An antibody at this site had to cover exposed aromatic rings on a set of strands while also satisfying the acidic, basic and hydroxyl groups among them. Covering a polar group strips away its water, a cost that a well-placed partner has to repay.

The target was an ACT domain-containing protein from Verrucomicrobiota: MRLKQISVFLENTPGHLEGVCKAVADAGVNLETITIAETKEYGIVRAVVDNPEKAAEALKSAGYFAKIVEVLAVEVDDKPGALLSILKKTSSAGLNIEYMYALTRPFRDKPVMAMSFKDIGAAEKLLSE

The starting binder was an antibody Fv: VH: QVQLVQSGAEVKKPGASVKVSCKASGYTDEVFTEHWVRQAPGQGLEWMGRIGYNPGTTKYAPRLQDRVTMTRDTSTSTVYMELSSLRSEDTAVYYCARLVFSENNIHKVEEYWGQGTTVTVSS VL: DVVMTQSPLSLPVTLGQPASISCKSSQSLLDKYGHNHLNWFQQRPGQSPRRLIYKASNRDSGVPDRFSGSGSGTDFTLKISRVEAEDVGVYYCMQYDDEPWTFGQGTRLEIK

Folding the sequences together gives this model.
């Protein structure tokens, strides 16, 4: 299943994460999952929200660069080796995961991972089998 | 393939200003920081500053900060570098260097250079 | 400012032979993530600079595998395993660990 994610590009300066969260909150948009990746040069906040278009507009109005991108929501059995089995399947098909993170589970029976792929269509087809 | 195209060569008198543009071939909506670097005849490379993509992130080399201004036209992905109060020592080739950030791989920063703009300052 | 010192400044090389360029910084370029903020550039005659190596050792896209970068902290090396005629130009190291960015003096590679 495809999922809309907001990616916000942050230059490495203090206070920007708080500003991102404030802009989303002021727009009345619920933040469901958030993760941060960073290097010395810059950071990316990746968030799943209940209204991605509204959040992206609010972030742009606050002066941030935000993109809406698609990731896969992949169910993982809650047992040892379940994620490894998925990774072996994608690796054997030559489908490299660019990044991944766990989603919050407010009504889900199984862990769900957000996974980014260069070819999301091929990954979606592979993992729906 | 992305190509940065800079505005043409300029001849200026001391005390004037010059404004050099840097634009990606075709329209692009990418997240980037742009750096400007100059090279005086027969000399090495000198960093002039950068313009970022978040509020308040533009920085200039201290030796130039009183005279250099960088602005960004987000609708055209064009950056302008303006250098005022020109001196003969400002005679150089001016390059834009654009660092393009990748949403899917935070460690991949692609770097593109413009063809250079010759600015000659002479009386 | 971080001072970048290249040696040699002039490097005549016979075609097909290896070449090596040294770059030293006045402070460590190694960050807390284990990355060295050092790039290598090639400037062919009449052309703009081209990045060859980023983060000290990573070859940029389209750069032939005869180019390699190594080193960490304050000492870095660019190697060309077999010099070709198209390699003529000036090579610069550059640090981007601290602003302003600073370049080495350049190494002029020539075919003798």
């Amino acid at each position: 299943m495809r999922l809309k994610q907001i990616s916000v590009f942050l230059e490495n300066t203090p206070g920007h994460l708080e500003g991102v969260c404030k802009a989303v909150a002021d727009a009345g948009v619920n933040l469901e999952t958030i993760t941060i990746a960073e290097t010395k040069e810059y950071g990316i906040v990746r968030a799943v929200v209940d209204n991605p278009e509204k959040a992206a507009e609010a972030l742009k109005s606050a002066g941030y660069f935000a993109k809406i991108v698609e990731v896969l929501a992949v169910e993982v059995d809650d047992k040892p080796g379940a994620l490894l089995s998925i990774l072996k399947k994608t690796s054997s098909a030559g489908l490299n995961i660019e990044y991944m993170y766990a989603l919050t589970r407010p009504f889900r029976d199984k862990p769900v991972m957000a996974m980014s792929f260069k070819d999301i269509g091929a990954a979606e087809k592979l993992l729906s089998e | 393939q992305v190509q940065l195209v800079q505005s043409g060569a300029e001849v200026k008198k001391p005390g004037a200003s010059v404004k050099v543009s840097c634009k990606a071939s075709g329209y692009t909506d990418e997240v980037f920081t742009e750096h400007w670097v100059r090279q005086a005849p027969g000399q090495g490379l000198e960093w002039m500053g950068r313009i970022g993509y978040n509020p308040g992130t533009t920085k200039y080399a201290p030796r130039l900060q009183d005279r250099v201004t960088m602005t960004r036209d987000t609708s055209t992905s064009t950056v302008y570098m303006e250098l005022s109060s020109l001196r003969s020592e400002d005679t150089a080739v001016y390059y834009c260097a654009r660092l393009v950030f990748s949403e899917n791989n935070i460690h991949k920063v692609e770097e593109y250079w413009g063809q250079g703009t010759t600015v000659t300052v002479s009386s | 400012d971080v001072v970048m010192t290249q040696s040699p400044l002039s490097l005549p090389v016979t075609l097909g032979q290896p070449a090596s360029i040294s770059c030293k910084s006045s402070q460590s370029l190694l960050d807390k993530y284990g990355h060295n903020h050092l790039n290598w550039f090639q400037q062919r005659p009449g052309q703009s600079p081209r990045r060859l190596i980023y983060k000290a050792s990573n070859r940029d896209s389209g750069v032939p595998d005869r180019f390699s970068g190594s080193g960490s902290g304050t000492d870095f090396t660019l190697k060309i395993s077999r010099v070709e005629a198209e390699d003529v130009g000036v090579y610069y190291c550059m640090q981007y660990d601290d602003e302003p960015w600073t370049f080495g003096q350049g190494t002029r590679l020539e075919i003798k």

All structures here were computed, and each reported effect rests on a model's assessment of the predicted interface, with nothing measured. HC and LC mark the binder's heavy and light chains, each numbered sequentially.

The first trial was LC p.Tyr96Ser in CDR-L3, where the tyrosine had rested against target Glu41. Predicted binding improved. The serine made no lasting target contact, but LC Lys55 gained a salt bridge to target Glu41, while HC Tyr53 reached target Phe65 and HC Val109 reached target Tyr42. Removing the ring may have let the surrounding loops settle better. The edit was carried forward.

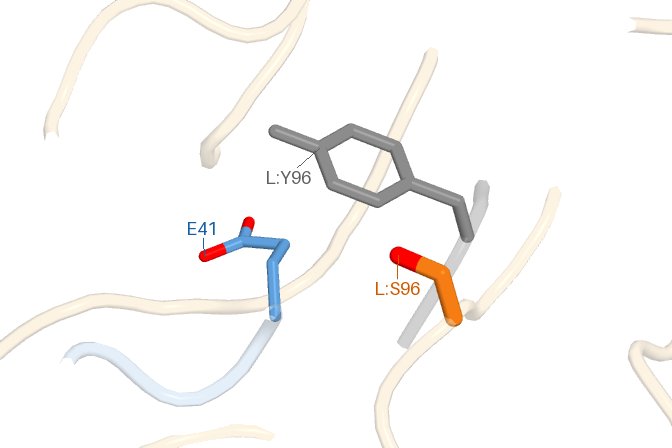
LC p.Tyr96Ser beside target Glu41, with the old side chain gray, the new one orange and the target blue. Only one of the repeated predictions is pictured each time, with dashes for its possible hydrogen bonds; the text counts only contacts that most of the models share.

HC p.Tyr53Arg replaced a CDR-H2 ring that lay against target Phe9, Leu10, Glu11 and Phe65. The edit disfavored modelled binding compared with the best design so far. Arginine kept only the Phe65 contact, and HC Arg50 lost its salt bridge to target Glu11. A flexible cation was probably a poor substitute for a ring on this largely hydrophobic patch.

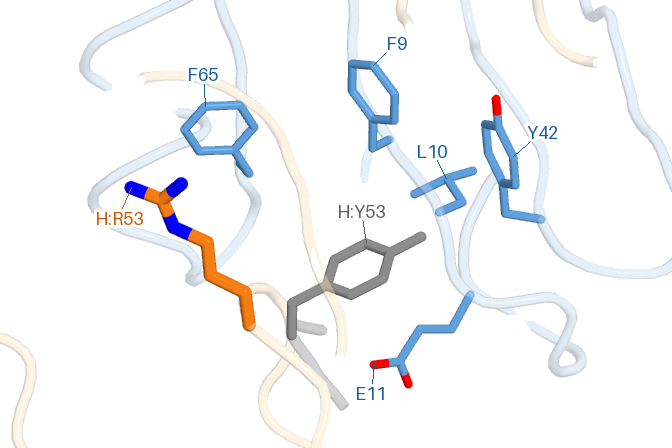
HC p.Tyr53Arg with target Phe9, Leu10, Glu11, Tyr42 and Phe65.

HC p.Glu103Asp shortened a CDR-H3 glutamate that hydrogen-bonded to target Gln5, Ser7 and Tyr99, formed a salt bridge with Arg46 and touched Phe9 and Val69. With this edit in the binder, predicted affinity fell. Aspartate retained only the Phe9 contact and a backbone hydrogen bond to Arg46. The charge was the same, so the likely problem was reach: one methylene fewer left the carboxylate short of its partners.

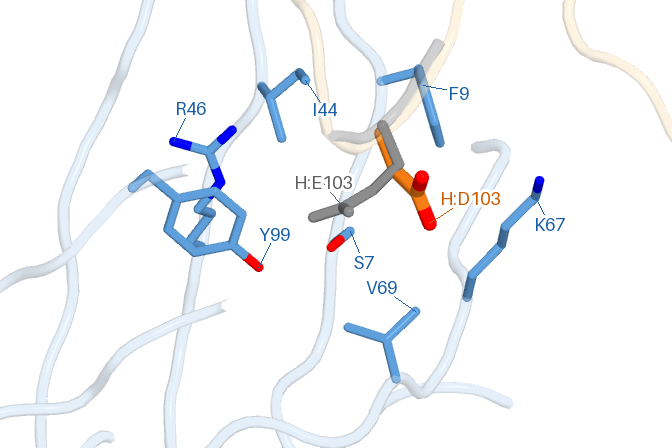
HC p.Glu103Asp with target Ser7, Phe9, Arg46, Val69 and Tyr99.

The next trial was HC p.Val31Pro/p.Pro55Arg. The CDR-H1 valine had touched target Phe9 and Phe65, and the CDR-H2 proline had sat against target Gly63 and Tyr64. The pair was predicted to be affinity-enhancing. HC Pro31 kept both aromatic contacts, while HC Arg55 hydrogen-bonded to the backbone of target Ser61 and Ala62 and, through its own backbone, to Gly63. Arginine suits the exposed carbonyls at a helix end, which may explain the gain, although neither edit was tested alone. Both were kept.

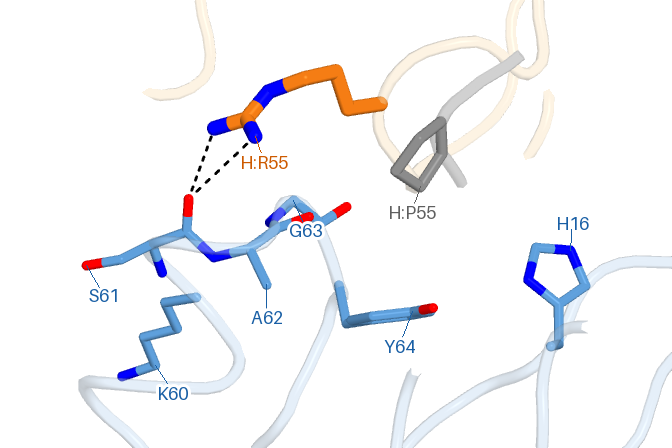
HC p.Pro55Arg with target His16 and the stretch from Lys60 to Tyr64.

LC p.Asp97Gln removed the charge from a CDR-L3 residue that held target Lys40 by a salt bridge and a backbone hydrogen bond. Computed binding was flat against the best design so far, and the edit was not kept. Glutamine preserved the backbone bond and lay against the lysine, suggesting that the salt bridge added little net benefit.

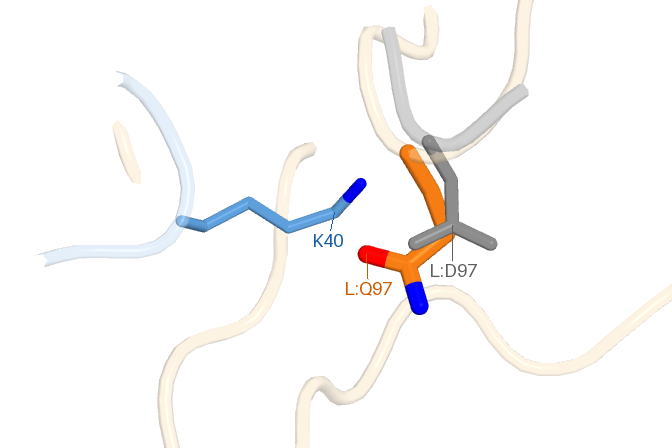
LC p.Asp97Gln with target Lys40.

HC p.Asn104Asp altered a CDR-H3 residue that touched and hydrogen-bonded to target Glu98. Relative to the best design so far, predicted binding stayed about the same, so asparagine remained. The aspartate sat near the like charge of Glu98 but gained a salt bridge with target Lys118, and these effects may have cancelled.

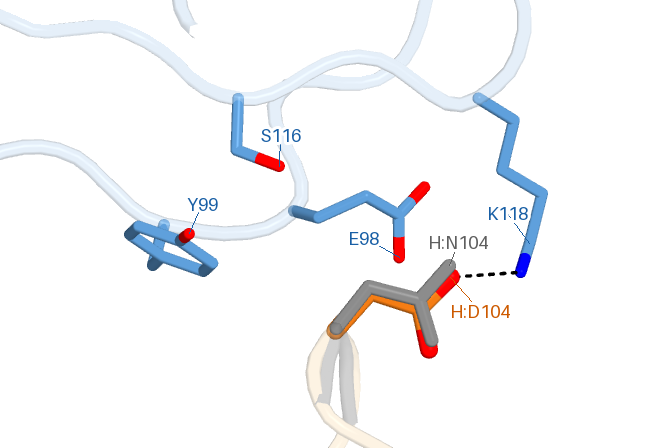
HC p.Asn104Asp with target Glu98, Tyr99, Ser116 and Lys118.

HC p.Ser102His changed a CDR-H3 serine that only grazed target Phe9, Tyr42 and Ile44. Binding to the target improved in the model. Histidine brushed the same residues just as lightly. Elsewhere, HC Asn54 traded a hydrogen bond to the backbone of target Phe65 for one to that of Glu11, and HC Asp29 lost its backbone bond to target Lys67. These contacts did not clearly explain the gain. The edit was carried forward.

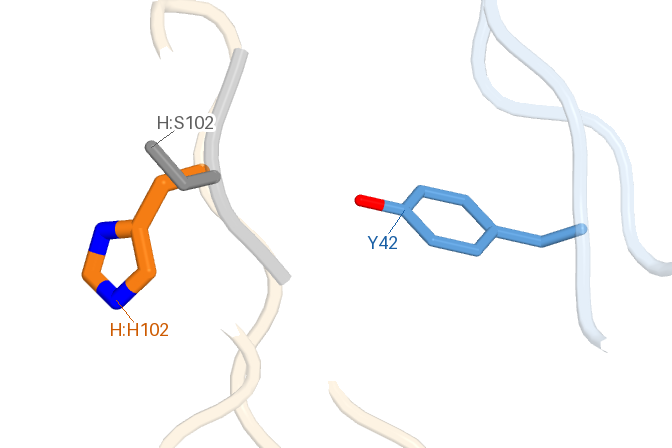
HC p.Ser102His with target Tyr42.

HC p.Gly52Asp added a side chain in CDR-H2 where glycine had scarcely met target Glu11. The edit was predicted to disfavor binding. The new carboxylate pressed against Glu11, which lost its salt bridge with HC Arg50 and its backbone bond from HC Tyr53. That tyrosine also came away from target Phe9. Charge repulsion, perhaps with crowding, probably disturbed the loop.

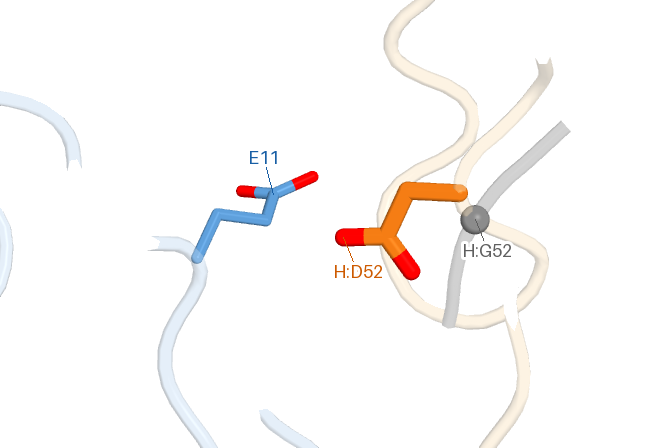
HC p.Gly52Asp with target Glu11.

HC p.Glu103Arg reversed the charge of the residue bonded to target Gln5, Ser7, Tyr99 and Arg46. When it went in, expected affinity fell sharply. Only the backbone bond to Arg46 survived at this position, and the salt bridges from HC Glu30 to target Lys67 and HC Arg50 to target Glu11 also disappeared. A bulky cation in a site suited to a carboxylate likely shifted the wider interface.

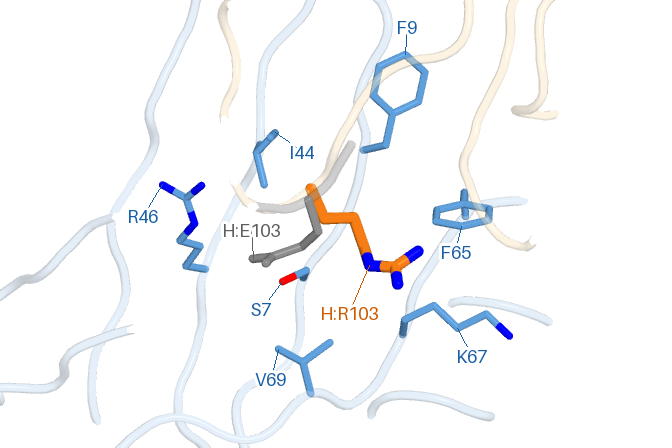
HC p.Glu103Arg with target Ser7, Phe9, Ile44, Arg46 and Lys67.

HC p.Asn54Met/p.Asn104Arg replaced two asparagines, the first in CDR-H2 bonded to the backbone of target Phe9 and Glu11, the second bonded to target Glu98. The pair was computed to be affinity-neutral and was not kept. Methionine lay against target Leu10, Glu11, His16 and Tyr64, and arginine against target Glu98 and Lys118. Packing may have compensated for the lost hydrogen bonds, or one edit may have offset the other.

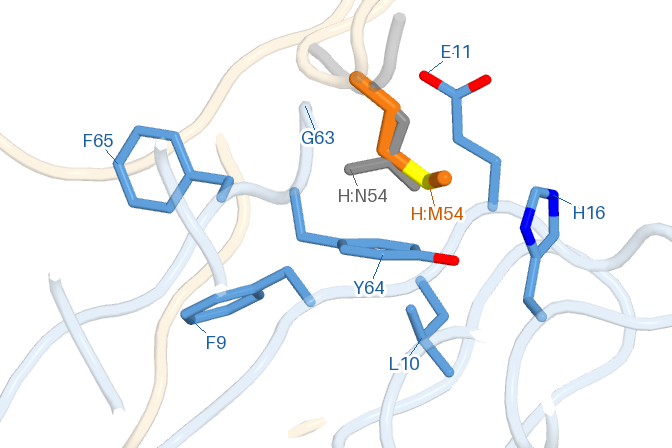
HC p.Asn54Met with target Phe9, Leu10, Glu11, His16 and Tyr64.

HC p.Tyr53Lys/p.Phe101Ile exchanged two aromatic residues. The tyrosine had covered target Phe9, Glu11 and Phe65, and the CDR-H3 phenylalanine had touched target Phe9 and Tyr42. Predicted binding was far down on the best design so far. Isoleucine kept both its partners, but lysine reached only Phe65, and HC Asn54 lost its hold on target Glu11. The resemblance to the earlier arginine at HC position 53 pointed to the missing tyrosine, although a contribution from isoleucine could not be excluded.

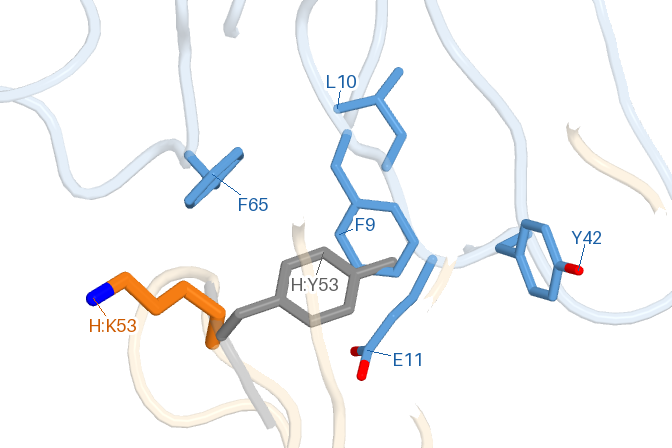
HC p.Tyr53Lys with target Phe9, Leu10, Glu11, Tyr42 and Phe65.

LC p.Tyr33Gly removed a CDR-L1 side chain that hydrogen-bonded to target Glu38 and leaned on Thr39 and Lys40. Modelled binding persisted essentially unchanged, and the tyrosine stayed. Glycine made no stable contact, and LC Asp97 lost its backbone bond to target Lys40, so these interactions apparently contributed little overall.

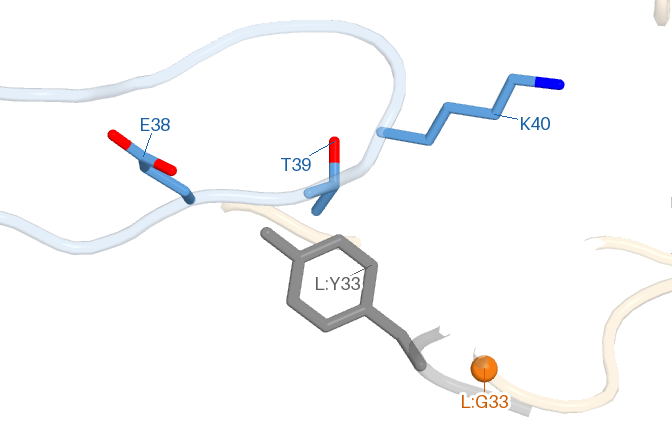
LC p.Tyr33Gly with target Glu38, Thr39 and Lys40.

LC p.Lys55Glu reversed a CDR-L2 charge that, in the best design so far, no longer had a steady target partner. Predicted binding after the edit was about the same, and lysine was retained. Glutamate also found no partner, which probably explained the tolerance, although LC Tyr33 lost contact with target Thr39.

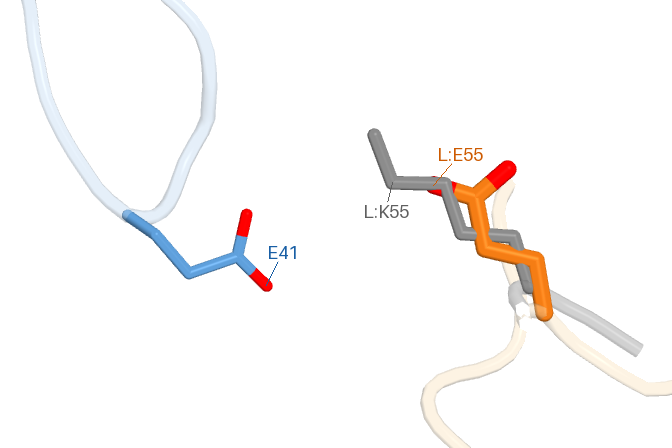
LC p.Lys55Glu with target Glu41.

LC p.Asp97Trp put a large ring in place of the aspartate paired with target Lys40. It had a neutral influence on computed binding and was not adopted. Like glutamine, tryptophan kept the backbone bond and rested on the lysine, again suggesting that side-chain identity mattered little here.

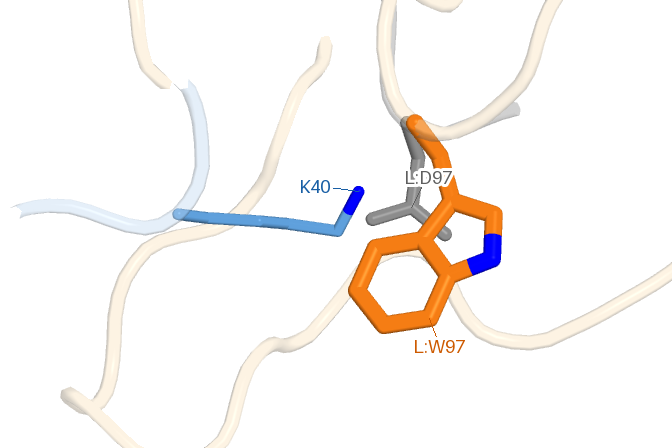
LC p.Asp97Trp with target Lys40.

The best design overall carried HC p.Val31Pro/p.Pro55Arg/p.Ser102His and LC p.Tyr96Ser. It had a confidently modelled interface and was predicted to bind far better than the start.

Its sequence was: VH: QVQLVQSGAEVKKPGASVKVSCKASGYTDEPFTEHWVRQAPGQGLEWMGRIGYNRGTTKYAPRLQDRVTMTRDTSTSTVYMELSSLRSEDTAVYYCARLVFHENNIHKVEEYWGQGTTVTVSS VL: DVVMTQSPLSLPVTLGQPASISCKSSQSLLDKYGHNHLNWFQQRPGQSPRRLIYKASNRDSGVPDRFSGSGSGTDFTLKISRVEAEDVGVYYCMQSDDEPWTFGQGTRLEIK

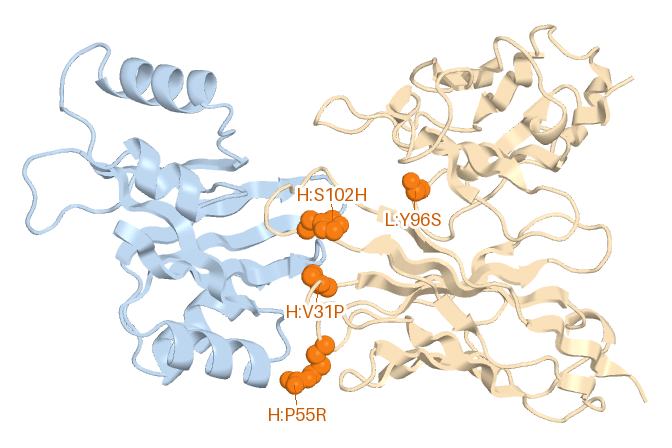
The whole final complex, with the target pale blue, the binder pale orange and side chains that differ from the start as orange spheres.

The predictions favored an interface carried mainly by the heavy chain. HC position 103 called for glutamate, with the charge and length to engage target Gln5, Ser7, Arg46 and Tyr99. HC position 53 did best with tyrosine over target Phe9 and Phe65, and position 52 with glycine, leaving target Glu11 to HC Arg50, Asn54 and Thr57. HC Phe101 and Ile106 supplied hydrophobic packing around target Tyr42, though neither was tested alone. The models also preferred HC Pro31 and Arg55 together, HC His102, and a small serine at LC position 96, while LC positions 33, 55 and 97 tolerated the edits tried. The changes to avoid were a shortened or positive side chain at HC 103, a flexible cation at HC 53, and an acid at HC 52 beside target Glu11.